# Side-chain replacements in a minibinder for L-fucose mutarotase

The target was L-fucose mutarotase: MLKSIDPLLSGACLHLLDEMGHGDQLGLVDRNFPAHRYGKPVIDLRGADTAAAARALFSVLPLDSFVTEPIRRMEIDDAPEKINESTAALQNLADAAHGAPVRIGSLERFAFYDAAQQAYAFVQTGETIGYSCYLIRKGVV

The starting binder was this 70-residue miniprotein: MKSEEQREQLREEAQEGLVKYYKVMKRSPKSSELYKYYEQFFFNNIRILQEKGYPPEDYEGALALYEALQ

A model of the two together, with the target as the first chain:
Amino acid sequence: MLKSIDPLLSGACLHLLDEMGHGDQLGLVDRNFPAHRYGKPVIDLRGADTAAAARALFSVLPLDSFVTEPIRRMEIDDAPEKINESTAALQNLADAAHGAPVRIGSLERFAFYDAAQQAYAFVQTGETIGYSCYLIRKGVV
Amino acid sequence: MKSEEQREQLREEAQEGLVKYYKVMKRSPKSSELYKYYEQFFFNNIRILQEKGYPPEDYEGALALYEALQ
């Protein structure tokens, strides 16, 4: 445990977030996402939902301001107009942490699986709401 | 198992979102992609507050502002 650091952020998590460079991507994914298949580091946050994990991550991880969509989500049933509670919470948290509007883009489900190959690491939550999966691009401070 | 602290954080974040997204809608043409994008998140925040059992006074002022904008 550290002062001024969200308790959800382990030393292993902080190490991975610090190693990420500008433009590297973090997968924030629900309990059913096949994170281990990718052969990248996986941080186990199955005690947290999407909002709690994102709140913790955004307290230290800057969002990329050099791209239109620093966050891209998995579409529900390949329908970009469908928004779940996890995405609504994430939008609020991203906008608050960034201090300016953050566009969350969307990807068809299999396109998301393909794009996830570019992730540096994954944070796997215990989120029970399906399709709560995101690729988050690290910015600069 | 959300704590009382996590519940209060969600409420505050949703309420801040209502204020921010109303301001974007007010300054944007209704036909613009920016207006349409944040209109859905404005109502997603209303939904969060309603479904989590927060009292109507936490969001009904924002709804009144939205209705006046129409």

All structures and binding effects described here were computed, and none was observed in an experiment.

1. We began with Leu10Glu, in the binder's first helix, where leucine only grazed the target's Arg55, Glu85 and Ala89. Judged against the starting design, this mutant's predicted hold was far looser. The glutamate lay near the target's Asp49, and the binder's Tyr21 lost hydrogen bonds to the target's Asp95 and Gln91 backbone. Repulsion was a possible cause, though the contacts did not establish it.

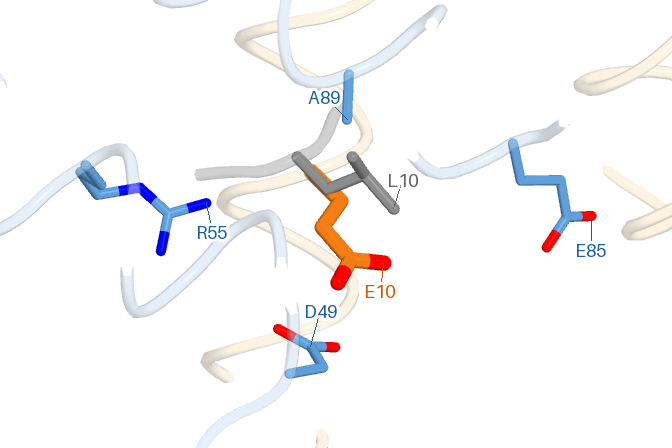
Leu10Glu near the target's Asp49, Arg55 and Glu85, with the old side chain gray, the new one orange and target residues blue. In every panel, a dashed line is a polar contact in that particular model; only those that persist from model to model count as bonds in the text.

2. Next came Glu16Thr in the first helix with Asn45Leu in the second. Glu16 had brushed the target's Ala96, and Asn45 had hydrogen-bonded to its Asn92. Predicted affinity fell steeply, and the starting design remained the incumbent. No reliable binding arrangement emerged. Leucine's side chain cannot hydrogen-bond, which made position 45 the likelier suspect, but neither replacement was tested alone.

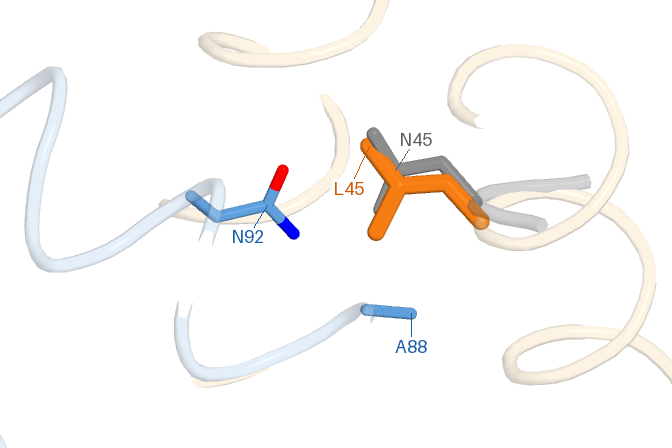
Asn45Leu, overlaid on the incumbent's pose, beside the target's Ala88 and Asn92.

3. Glu13Asp shortened a first-helix side chain that formed a salt bridge with the target's Arg55 and rested against its Leu93. Checked in silico, it looked like a major downgrade. Aspartate kept the bridge but no longer reached Leu93, and the binder's Tyr21 lost its bond to the target's Asp95. Charge alone was apparently insufficient, and aspartate also suits helices less well.

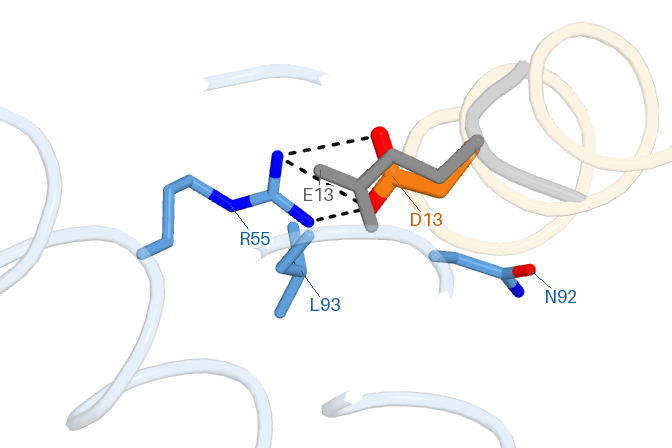
Glu13Asp with the target's Arg55, Asn92 and Leu93.

4. Glu13Met removed that same acid, while Tyr21Ile removed a first-helix tyrosine that hydrogen-bonded to the target's Asn92, Asp95 and Gln91 backbone. The prediction for the pair: a worse binder. Neither new residue kept a steady contact, and the binder shifted, its Lys2 losing a salt bridge to the target's Asp49. Lost polar anchors probably contributed, though the contacts did not explain why Glu13Asp had cost more.

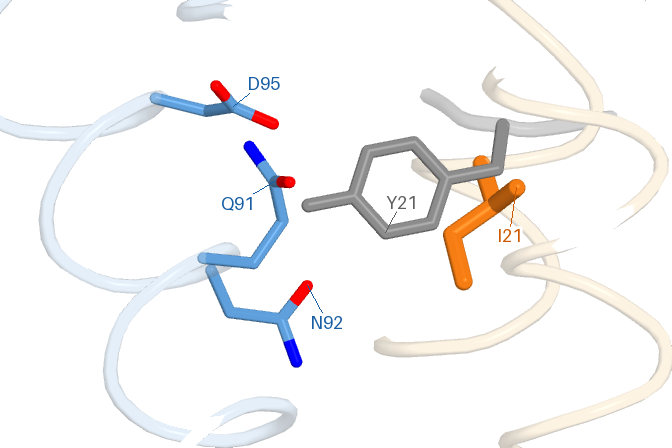
Tyr21Ile, in the double mutant, with the target's Gln91, Asn92 and Asp95.

5. We then saw Tyr21Ile alone, removing the same hydrogen bonds. Against the incumbent, its modelled grip was looser. Isoleucine just skimmed the target's Asn92, and new contacts, including a salt bridge from the binder's Glu33 to the target's Arg103, did not compensate. This polar stretch of target helix seemed to need tyrosine's reach and hydroxyl.

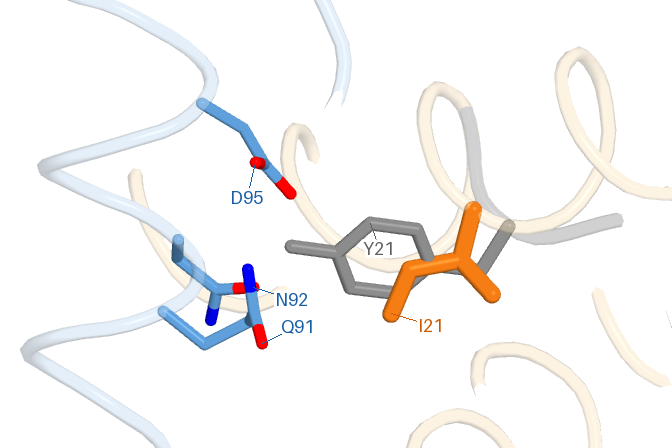
Tyr21Ile alone, facing the target's Gln91, Asn92 and Asp95.

6. Tyr37Ile and Asn44Leu both lay in the second helix. Tyr37 had hydrogen-bonded to the target's Gln91 and Ile104 backbone and leaned on Gln91 and Arg103, while Asn44 had touched its Ile83 and Ala88. With these replacements, computed affinity dropped sharply. The binder could not be placed with confidence. Losing the tyrosine's bonds was a plausible cause, although Leu44 may have shared the blame.

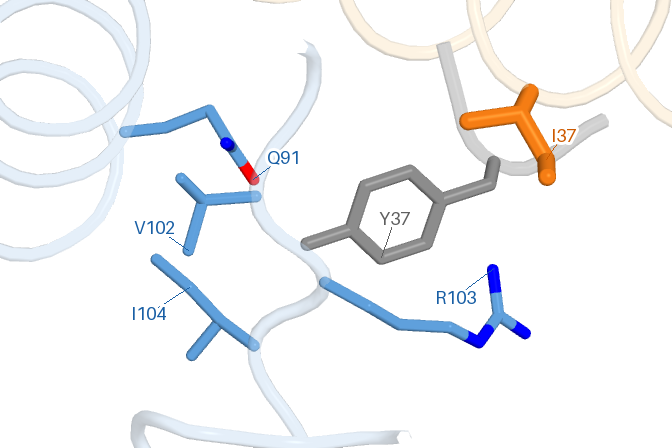
Tyr37Ile with the target's Gln91, Val102, Arg103 and Ile104.

7. Tyr37Lys replaced that tyrosine again, now with Ile48Val, which trimmed a second-helix residue lying against the target's Glu85. In silico, this looked like a severe step down. No dependable pose was found. Lysine lacks the ring and might be repelled by the target's Arg103, but its effect could not be separated from the valine's.

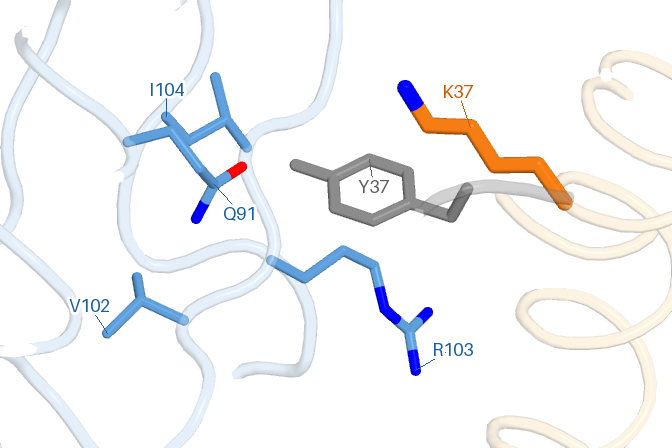
Tyr37Lys with the target's Gln91, Val102, Arg103 and Ile104.

8. Leu10Arg put a positive charge where leucine had lightly met the target's Arg55, Glu85 and Ala89. The computed verdict: a weaker binder. Arginine formed salt bridges with the target's Asp49 and Glu85 but also approached its Arg55. As with glutamate, the binder's Tyr21 lost its bonds to the target's Asp95 and Gln91 backbone. Either charge may have disturbed the seating in this mixed-charge patch.

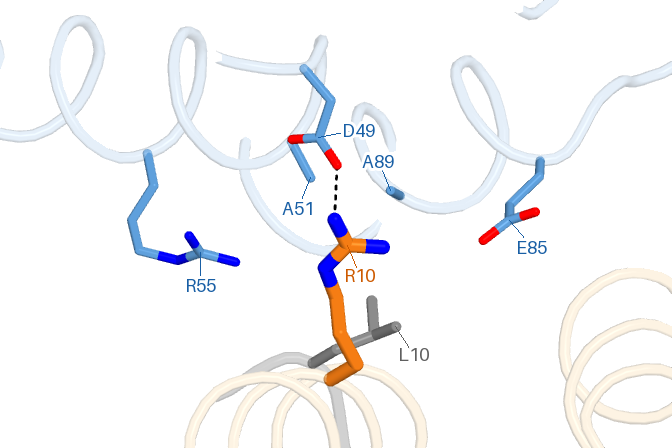
Leu10Arg among the target's Asp49, Ala51, Arg55, Glu85 and Ala89.

9. Leu10Glu returned to that lightly touching position, together with Gln40Ala, which removed a second-helix contact with the target's Ile83. This mutant's predicted hold was firmer, and it became the incumbent. Glu10 now lay against the target's Ala51, though near its Asp49 and Glu85, and Ala40 made no steady contact. The binder's Lys20, Tyr21 and Tyr38 gained packing with the target's Ala96, Asn92 and Asp95, respectively, while Tyr21 lost the same bonds as before. Only Gln40Ala distinguished this from the first mutant, but it was never tried alone, and the contacts did not explain the reversal.

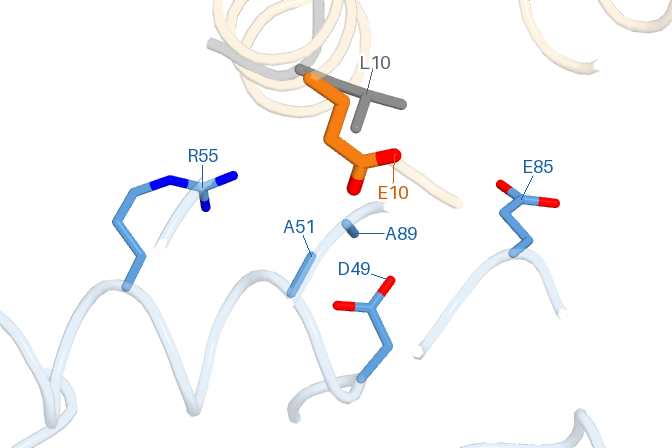
Leu10Glu, in the mutant with Gln40Ala, near the target's Asp49, Ala51, Arg55 and Glu85.

10. On that background came Lys2Glu, Glu33Lys, Tyr37Asp and Tyr38His. Lys2, in the binder's opening loop, had bridged to the target's Asp49 and Glu85. In the second helix, Glu33 had grazed the target's Arg103, Tyr37 had bonded to its Gln91 and Ile104, and Tyr38 had covered its Gln91, Asp95 and Pro101, bonding to Asp95 and the Val102 backbone. Predicted affinity plunged, and the pose became uncertain. Both charge reversals risked repulsion, and both tyrosines were gone, so no single cause stood out.

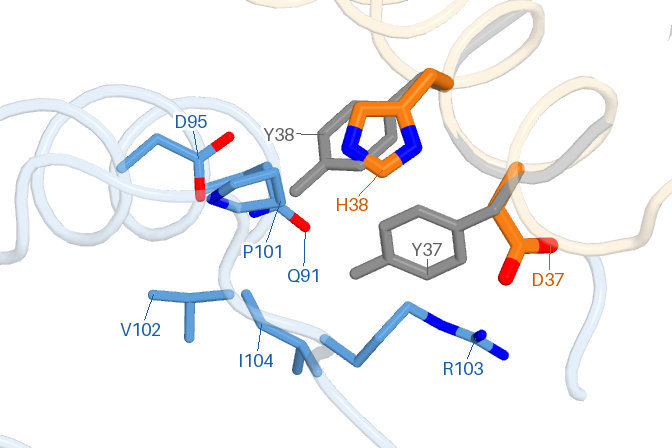
Tyr37Asp and Tyr38His, overlaid on the incumbent's pose, near the target's Gln91, Asp95, Pro101 and Arg103.

11. Glu33Gln, Tyr37Phe, Tyr38Lys and Phe41Ala altered the same face of the second helix. Besides the contacts just described, this involved Phe41, which sat against the target's Ile83, Thr87, Ala88 and Gln91. Computationally, it looked like a large downgrade. No trustworthy placement emerged, perhaps because so much aromatic surface had gone along with Tyr37's hydroxyl.

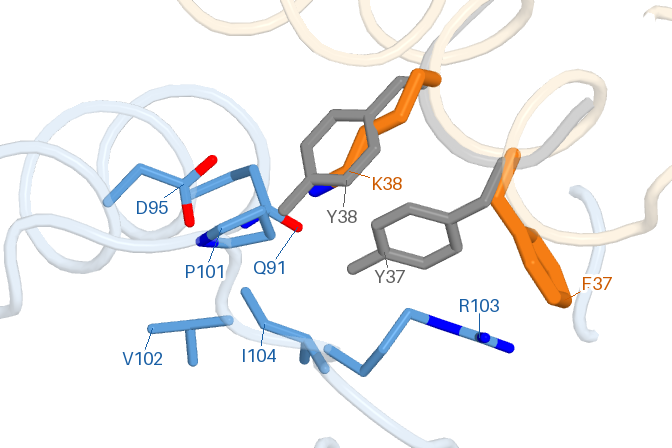
Tyr37Phe and Tyr38Lys, overlaid on the incumbent's pose, near the target's Gln91, Asp95, Pro101 and Ile104.

12. Gln9Tyr, Glu10Lys, Phe41Asn and Ile48Arg spanned both helices. The old residues had touched the target's Arg55, its Ala51, its Ile83-to-Gln91 patch and its Glu85, respectively. The prediction: a far poorer binder. The complex had no well-defined geometry. A small polar asparagine probably could not fill Phe41's place, although the other replacements confounded that reading.

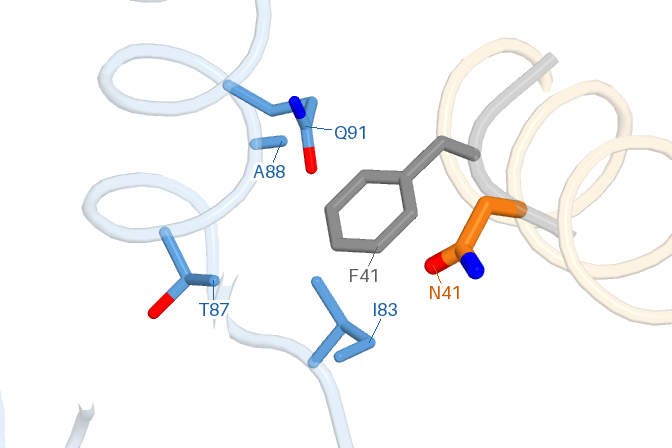
Phe41Asn, overlaid on the incumbent's pose, with the target's Ile83, Thr87, Ala88 and Gln91.

13. Asn44Lys lengthened a second-helix residue that touched Ile83 in a target loop. Its modelled hold was tighter than the incumbent's, so it took over. Lysine lay along the target's Ile83 and Asn84 and hydrogen-bonded to the Ile83 backbone, while the binder's Tyr21 regained its bond to the target's Gln91 backbone. A long chain ending in a hydrogen-bond donor seemed to suit this loop.

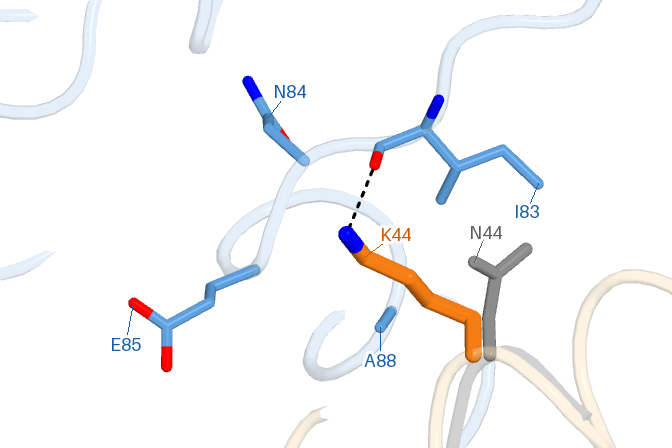
Asn44Lys with the target's Ile83, Asn84, Glu85 and Ala88.

14. Tyr37Trp enlarged the ring that lay against the target's Gln91 and Arg103 and bonded to its Gln91 and Ile104 backbone. As a result, expected affinity decreased greatly. Tryptophan kept the Gln91 bond and touched Ile104, but lost the backbone bond and the Arg103 contact. The site appeared to need tyrosine's particular shape and hydroxyl, consistent with every earlier replacement there.

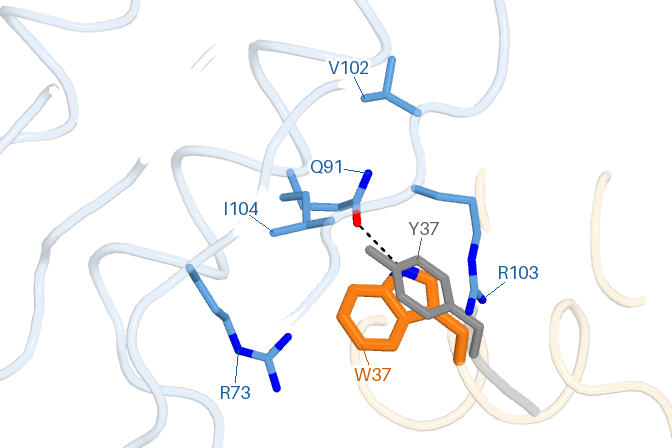
Tyr37Trp with the target's Arg73, Gln91, Arg103 and Ile104.

15. Tyr38Phe took the hydroxyl from the neighboring tyrosine, which bonded to the target's Asp95 and Val102 backbone and touched its Gln91 and Pro101. In silico, it looked like a wash, and the incumbent stayed. Phenylalanine kept only Pro101, which the binder's Val24 now also touched. This hydroxyl seemed dispensable, perhaps because nonpolar packing made up for it.

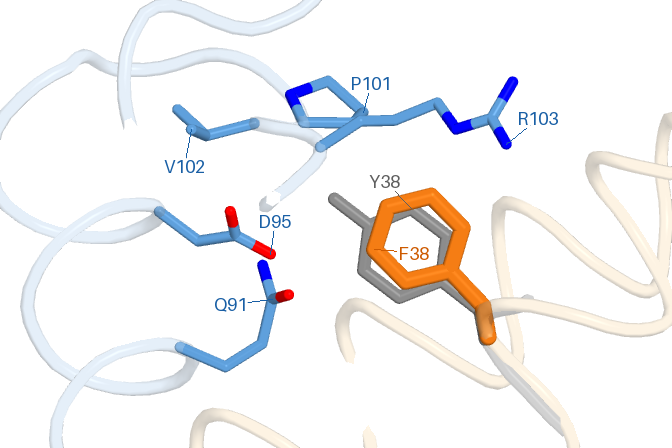
Tyr38Phe with the target's Gln91, Asp95, Pro101 and Val102.

16. Tyr38Phe was then combined with Glu12Arg, Lys20Arg and Glu57Lys. Lys20, in the first helix, had touched the target's Ala96, while Glu12 in that helix and Glu57 in the third had no steady partners. The prediction: a better binder, and the new incumbent. Arg20 lay against the target's Asp95 and Ala96, Phe38 and Val24 met its Pro101, and Arg12 and Lys57 stayed unengaged. Since Tyr38Phe alone had been neutral, Arg20's wider contact or the added positive charge may have helped, but neither was isolated.

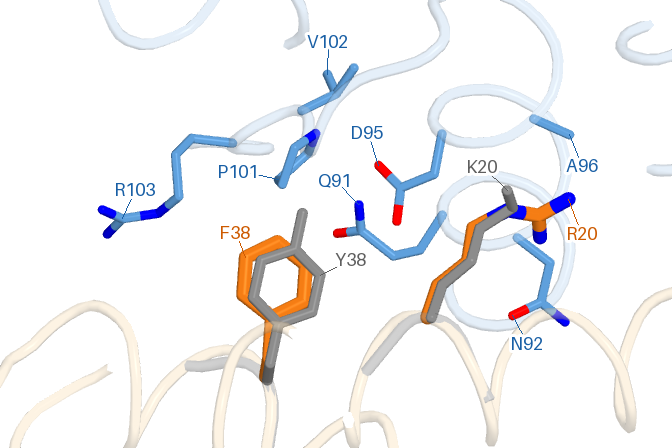
Tyr38Phe and Lys20Arg near the target's Asp95, Ala96 and Pro101.

17. Arg20Ser and Phe41His replaced the residues covering the target's Asp95 and Ala96 and its Ile83, Thr87, Ala88 and Gln91. Judged against the incumbent, the predicted hold was much looser. Serine made no steady contact, and histidine kept Ile83 and Gln91 but lost Thr87 and Ala88. Each smaller, polar replacement gave up packing, so either could have been responsible.

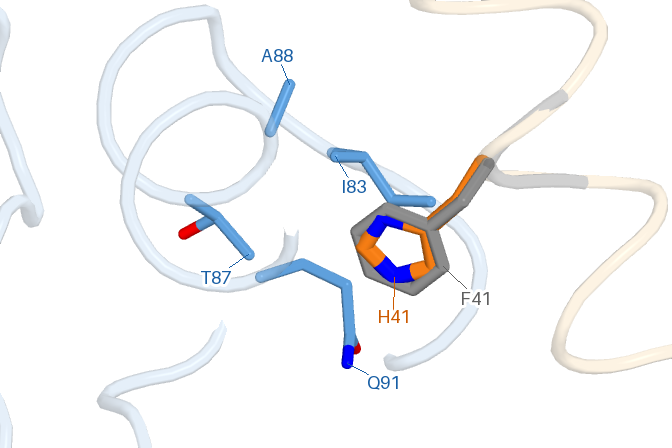
Phe41His with the target's Ile83, Thr87, Ala88 and Gln91.

The best design was therefore mutant 16, carrying Leu10Glu, Glu12Arg, Lys20Arg, Tyr38Phe, Gln40Ala, Asn44Lys and Glu57Lys. It was predicted to bind far better than the start, with a confidently modelled interface.

Its sequence was: MKSEEQREQERREAQEGLVRYYKVMKRSPKSSELYKYFEAFFFKNIRILQEKGYPPKDYEGALALYEALQ

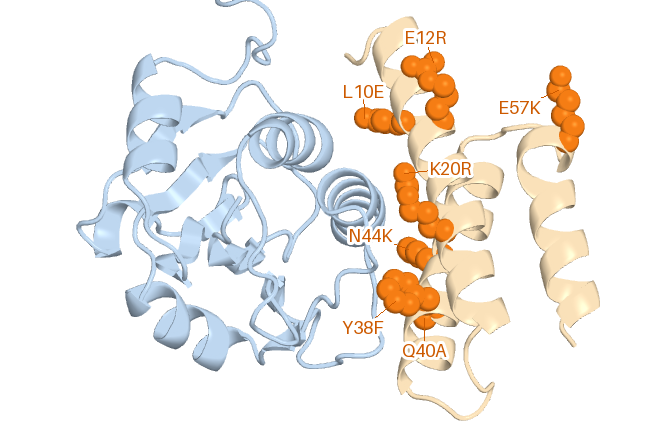
The final complex, with the target pale blue, the binder pale orange and side chains that differ from the start as orange spheres.

So what did this target want? The predictions favored a row of aromatic binder residues around the target's Gln91. Tyr37 reached the Ile104 backbone, and Tyr21 hydrogen-bonded to Asn92. Phe41 covered the patch from Ile83 to Ala88, though it was only ever changed alongside other residues. Position 38 accepted either tyrosine or phenylalanine against the target's Pro101.

Around that core, they favored Glu13 reaching the target's Arg55 and Leu93, and Lys44 bonding to its Ile83 backbone. The best design also paired Asn45 with the target's Asn92, Arg20 with Asp95 and Ala96, Lys2 with Asp49, and Ile48 and Lys52 with Glu85, although their separate contributions were not established.

The predictions argued against replacing Tyr21 or Tyr37, shortening Glu13, or putting small or polar residues at position 41. A charge at position 10 was unfavorable alone, and glutamate there was favored only alongside Ala40.